# Side-Chain Preferences at the Interface of a Minibinder and a Nucleotidyltransferase Domain

The target is a nucleotidyltransferase domain-containing protein from the TACK group.

Target sequence: MAAGCSLKDSAIEVAEELAQFVSSKLRDVVAVLHGSYARGDFNGWSDVDVLAVVKGPLPQDPLRRLDLVEGCLARAPRVEPIMITLEEFKTLLKKNDPLTLSALGEGVPLVGGLEALLREADI

Starting minibinder sequence: MSEETRAGLARVRGMAEAARGGPEQEAKLAEVRPYLEVIMTSREAKDRRLAAKLVRQALKELVQLFDDPEIHRQLRAGGRVMSRVIEEAQ

A model of the two together, with the target as the first chain:
Amino acid sequence: MAAGCSLKDSAIEVAEELAQFVSSKLRDVVAVLHGSYARGDFNGWSDVDVLAVVKGPLPQDPLRRLDLVEGCLARAPRVEPIMITLEEFKTLLKKNDPLTLSALGEGVPLVGGLEALLREADI
Amino acid sequence: MSEETRAGLARVRGMAEAARGGPEQEAKLAEVRPYLEVIMTSREAKDRRLAAKLVRQALKELVQLFDDPEIHRQLRAGGRVMSRVIEEAQ
Repeated sequence: MAAGCSLKDSAIEVAEELAQFVSSKLRDVVAVLHGSYARGDFNGWSDVDVLAVVKGPLPQDPLRRLDLVEGCLARAPRVEPIMITLEEFKTLLKKNDPLTLSALGEGVPLVGGLEALLREADI
Repeated sequence: MSEETRAGLARVRGMAEAARGGPEQEAKLAEVRPYLEVIMTSREAKDRRLAAKLVRQALKELVQLFDDPEIHRQLRAGGRVMSRVIEEAQ
């Protein structure tokens, strides 16, 4: 991943490269595909939704989070990353937020394992 | 920024300020307003691009919170304005 994401033939391959780029920049990252691509009901104009959950701190401002991956996003216009901390994920899950329910129920792993991360934190 | 894009931004800002709904809709619109301000005032092209991406995502989520086709049309038009901001802020 020398210079960030490269142009690829499929949106899934780009999402995998973005997930690995995030993992190379941040420690203890879990990334999953969610949304229409995870369900398999996408079309040619669908965004490729990626959720990255990070154990360490992230900037409070979502804009600064996207700044971390801006180089990769410039090459991957259809990939839509959401980057949250594990604590934020736990908070959203307590509220039954659709993002967290979708990620756990139908998420396709890109980096690491979300359920293993959650079990580890509970202990 | 082109005159067309500036007019489009003014319409999105007006929509965000005038729209009312339940707590979920209002919370999402509150997220949009600061990033519209970044788009309109920041001298940093990167910040304007990233703010426009955040607004575009929020408008996409708002479509799911309203049932009115006219509101959907306005929200989707706002998304296209954000795409134009991104293109022009290179």

All structures and effects described here are computational predictions, and none has been confirmed by experiment.

## The target helix from Pro62 to Glu70

The first variant, L54F, underperforms the starting design in silico. Leu54, on binder helix 3, rests against target Pro62, Leu63 and Leu66, whereas the phenylalanine variant cannot be placed on the target reliably. A rigid ring may fit this hydrophobic patch less well than a branched aliphatic chain. The starting sequence remains the working design, on which each new variant is built.

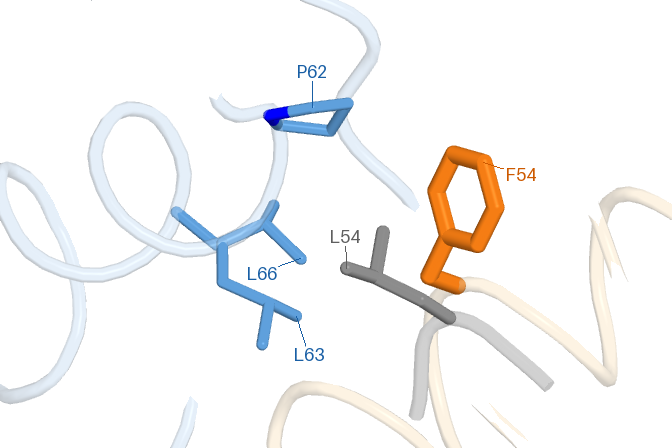
L54F is shown with the old side chain in gray, the new one in orange, and target Pro62, Leu63 and Leu66 in blue. In every panel, a dashed line is a polar contact in that particular model; only those that persist from model to model count as bonds in the text.

K46S is predicted to be harmless but brings no gain, and it is not kept. Lys46, on helix 3, forms a salt bridge with target Asp67 and lies against Glu70; serine retains only the Glu70 contact. The bridge may be dispensable, or offset by a new one between binder Arg56 and target Asp47.

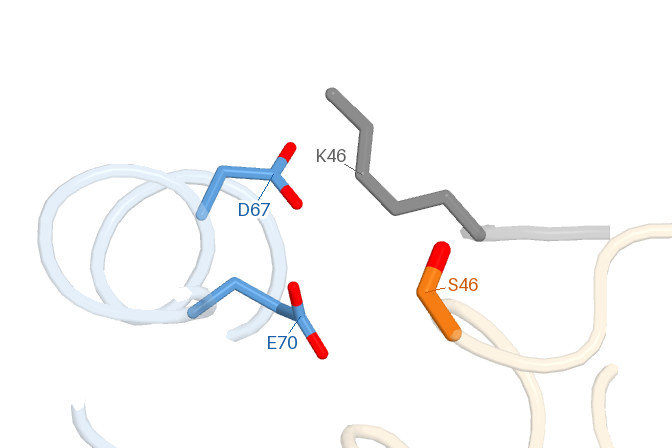
K46S is drawn beside target Asp67 and Glu70.

With K46R, the modelled interface is about as good as before, and lysine stays. Arginine preserves the contacts with target Asp67 and Glu70 and adds a hydrogen bond to the Asp67 backbone. Since neither removing nor reinforcing this pairing matters much, position 46 appears permissive.

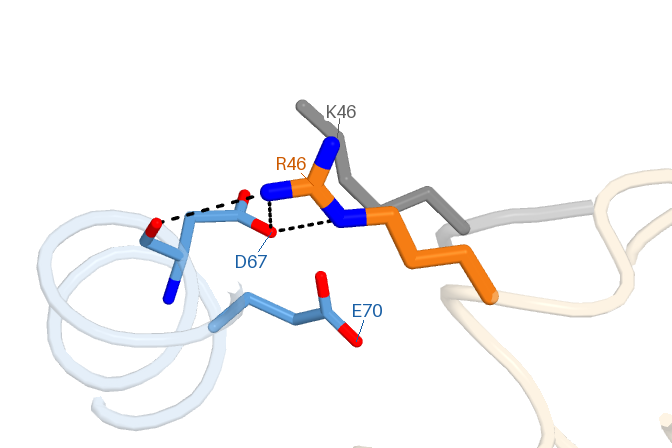
K46R appears with target Asp67 and Glu70.

Y35R is predicted to be very harmful and is discarded. Tyr35, on binder helix 2, hydrogen-bonds to target Asp61 and leans on Leu63. Arginine could in principle pair with the aspartate, but no dependable complex emerges, which suggests that a charge cannot replace the ring beside Leu63.

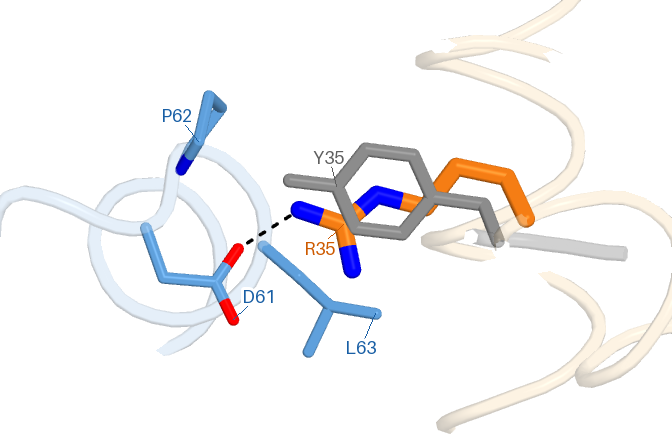
Y35R is shown near target Asp61, Pro62 and Leu63.

The modelled interface deteriorates sharply with A51I, so alanine is retained. Ala51, on helix 3, only grazes target Leu63, and the isoleucine variant has no well-defined binding mode. A bulky β-branched residue probably crowds either the target or the binder's own helices; light contact need not mean spare room.

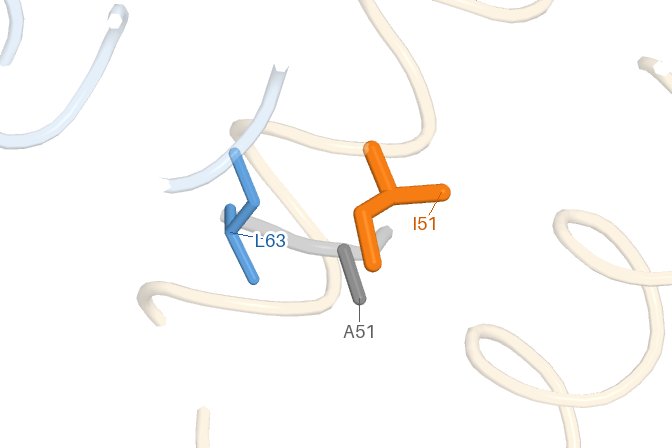
A51I is drawn next to target Leu63.

R49N underperforms in silico and is set aside. Arg49 reaches from helix 3 to form a salt bridge with target Glu70, which the shorter, neutral asparagine cannot do. That loss is a plausible cause, as is asparagine's low helix propensity, but the variant's placement is too uncertain to tell.

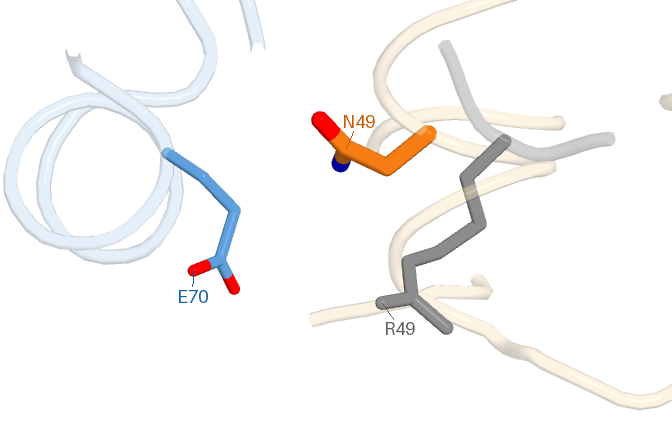
R49N appears with target Glu70.

## The target strand at Glu80 and the residues preceding it

Q57Y outperforms the working design in silico and replaces it. Gln57, on helix 3, only brushes target Glu80, while tyrosine lies against both Glu80 and Ile82. The broad ring seems to cover strand surface that glutamine leaves open. Binder Arg56 also gains a salt bridge to target Asp47, although the same bridge accompanies K46S without net benefit.

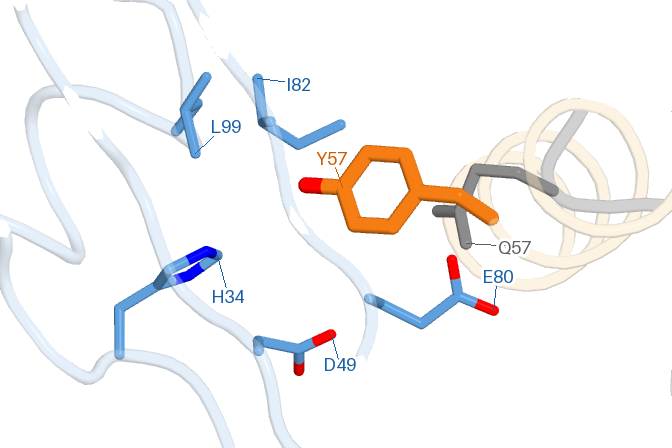
Q57Y is shown among target His34, Asp49, Glu80, Ile82 and Leu99.

Q90V is predicted to be neutral and is not carried forward. The binder's terminal Gln90 has marginal contact with target Ala74, and valine makes no consistent contact, so little is at stake.

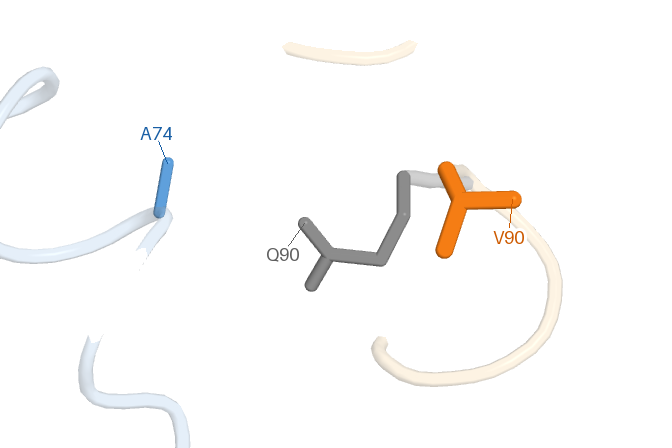
Q90V is drawn with target Ala74.

I86L is likewise harmless in the prediction, and isoleucine stays. Ile86, on binder helix 4, skims target Pro77, whereas leucine finds no lasting partner. This peripheral contact apparently contributes little.

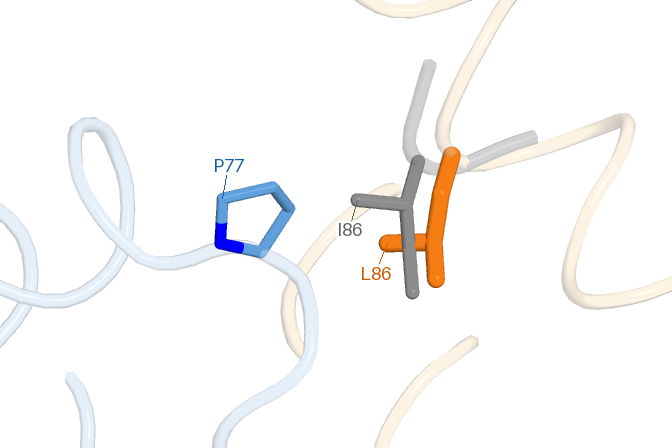
I86L appears near target Pro77.

## Binder helix 3 across the target helix and loops

The modelled interface improves with L50Y, which joins Q57Y in the working design. Leu50 touches target Leu63, Leu66, Asp67 and Glu70; tyrosine keeps the two leucines and extends to Leu73. The longer aromatic side chain plausibly suits this row of hydrophobic residues. Meanwhile, target Glu70 exchanges binder Arg49 for Lys46 as its salt-bridge partner, so the Arg49 bridge is not essential here. The gain also survives the loss of binder Arg56's hydrogen bond to the target Pro77 backbone and of Tyr57's contact with target Glu80.

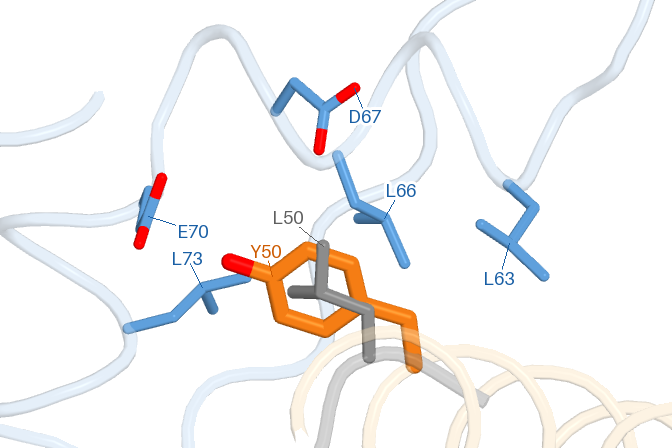
L50Y is shown against target Leu63, Leu66, Asp67, Glu70 and Leu73.

R56K performs on a par with the working design in silico and is not adopted. Arg56 bridges target Asp47 and Glu80, while lysine engages only Asp47. Elsewhere, target Glu70 leaves binder Lys46 for Arg49 and Tyr50. A positive charge near target Asp47 may be enough at this position.

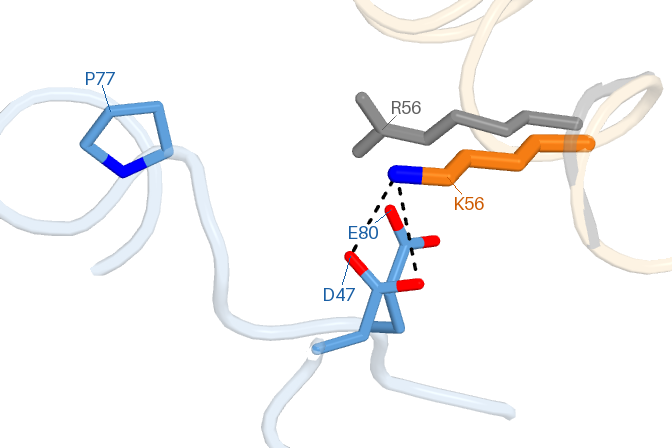
R56K is drawn with target Asp47, Pro77 and Glu80.

L54Y is predicted to be harmful, and leucine is retained. Tyrosine still meets target Pro62, Leu63 and Leu66 and even hydrogen-bonds to the Pro62 backbone. Among the surrounding changes, however, binder Tyr35 loses its hydrogen bond to target Asp61, and binder Asp47 parts from target Leu63. Accommodating the ring seems to cost more than the new bond returns.

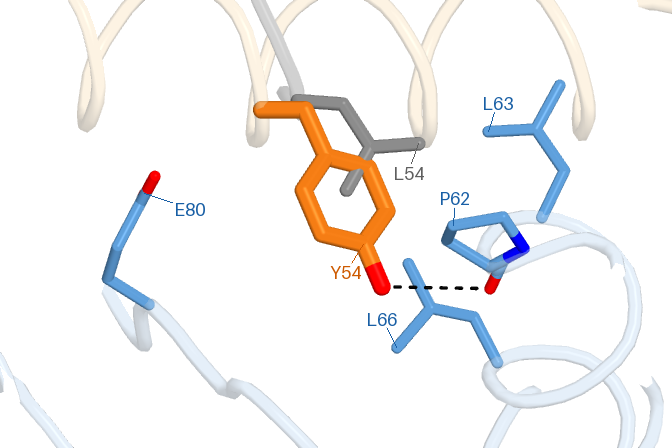
L54Y appears beside target Pro62, Leu63, Leu66 and Glu80.

With L54H the modelled interface deteriorates severely, and the mutation is rejected. Histidine gives up leucine's packing for faint contact with target Pro62 and Glu80, and the same neighbouring interactions of binder Tyr35 and Asp47 disappear. All three rings tried here fall short of leucine, which points to a shape requirement; histidine's polarity probably adds to the penalty.

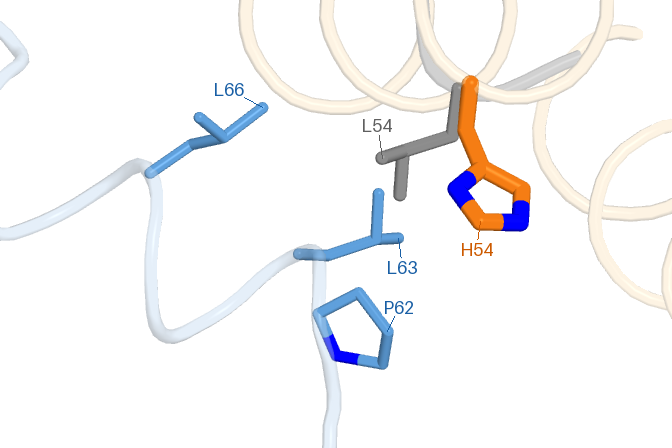
L54H is shown with target Pro62, Leu63 and Leu66.

Y50E underperforms by a wide margin in silico, so tyrosine stays. Where Tyr50 covers target Leu63, Leu66 and Leu73, the glutamate variant yields no trustworthy arrangement of the chains. It likely suffers both from losing hydrophobic surface and from bringing negative charge near target Asp67 and Glu70.

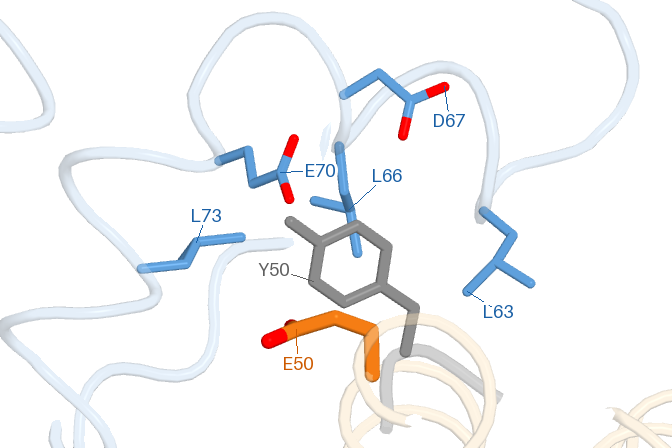
Y50E is drawn among target Leu63, Leu66, Asp67, Glu70 and Leu73.

K53H is predicted to be helpful and enters the working design. Lys53 hydrogen-bonds to the backbone of target Pro77 and Val79. Histidine keeps the Val79 bond, adds one to Glu80, and settles against Leu73 and Pro77. A compact ring able both to pack and to hydrogen-bond appears well matched to this mixed surface. Binder Tyr50 also gains a hydrogen bond to target Asp67 and contact with Glu70, while binder Lys46 loses its Glu70 bridge and sits near the like-charged target Arg64.

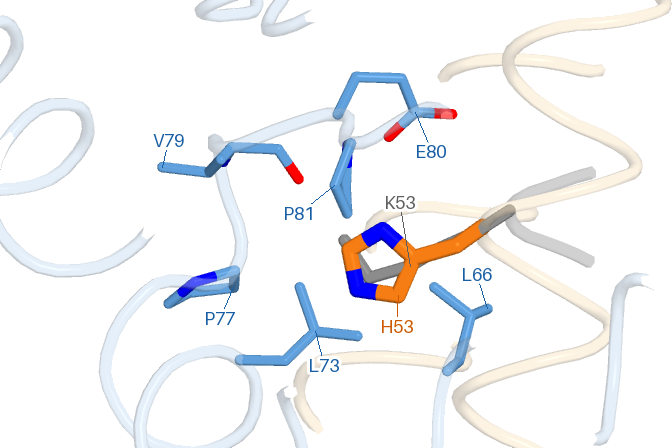
K53H appears with target Leu66, Leu73, Pro77, Val79, Glu80 and Pro81.

D47R makes the modelled interface deteriorate greatly and is dropped. Binder Asp47 lies against target Leu63 and forms a salt bridge with Arg64, though it is also close to the acidic Asp67. Arginine relieves that repulsion but forfeits the bridge and scarcely reaches Leu63. The pairing with target Arg64 therefore seems the more important influence.

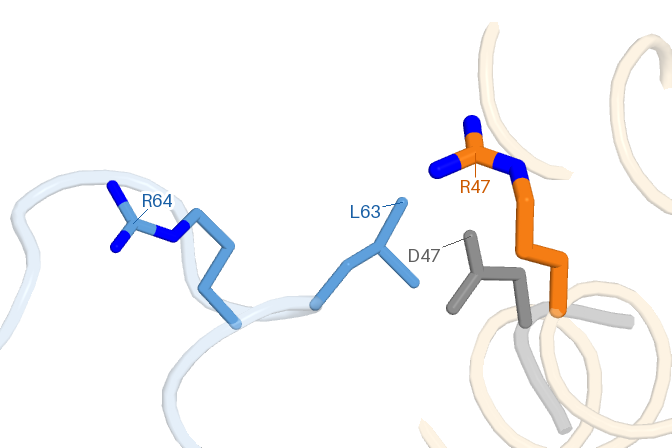
D47R is shown beside target Leu63 and Arg64.

## The interface as a whole

The best design carries L50Y/K53H/Q57Y, all on helix 3. It far outperforms the starting design in silico, and its interface is predicted with confidence.

Final sequence: MSEETRAGLARVRGMAEAARGGPEQEAKLAEVRPYLEVIMTSREAKDRRYAAHLVRYALKELVQLFDDPEIHRQLRAGGRVMSRVIEEAQ

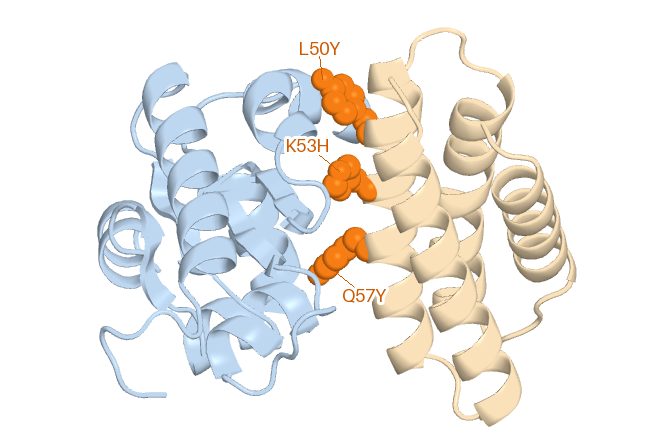
The final complex is shown with the target in pale blue, the binder in pale orange, and the L50Y/K53H/Q57Y side chains as orange spheres.

The predictions favor a binder whose helix 3 spans the target's leucine-bearing helix and the strand at Glu80. Along it they prefer tyrosine at 50 to cover target Leu63, Leu66 and Leu73, histidine at 53 to combine packing with hydrogen bonds to target Val79 and Glu80, and tyrosine at 57 to reach target Ile82. Around target Leu63, they favor keeping the binder's aliphatic Leu54, small Ala51 and aromatic Tyr35.

Among the charged binder positions, the predictions favor aspartate at 47 opposite target Arg64 and accept either arginine or lysine at 56 opposite target Asp47. Arginine is preferred to asparagine at 49, although its salt bridge is absent from the final model. Binder positions 46, 86 and 90 tolerate the substitutions tried without gaining from them. The changes predicted to be worth avoiding are rings at 54, added bulk at 51, an acid at 50, and arginine at 35 or 47.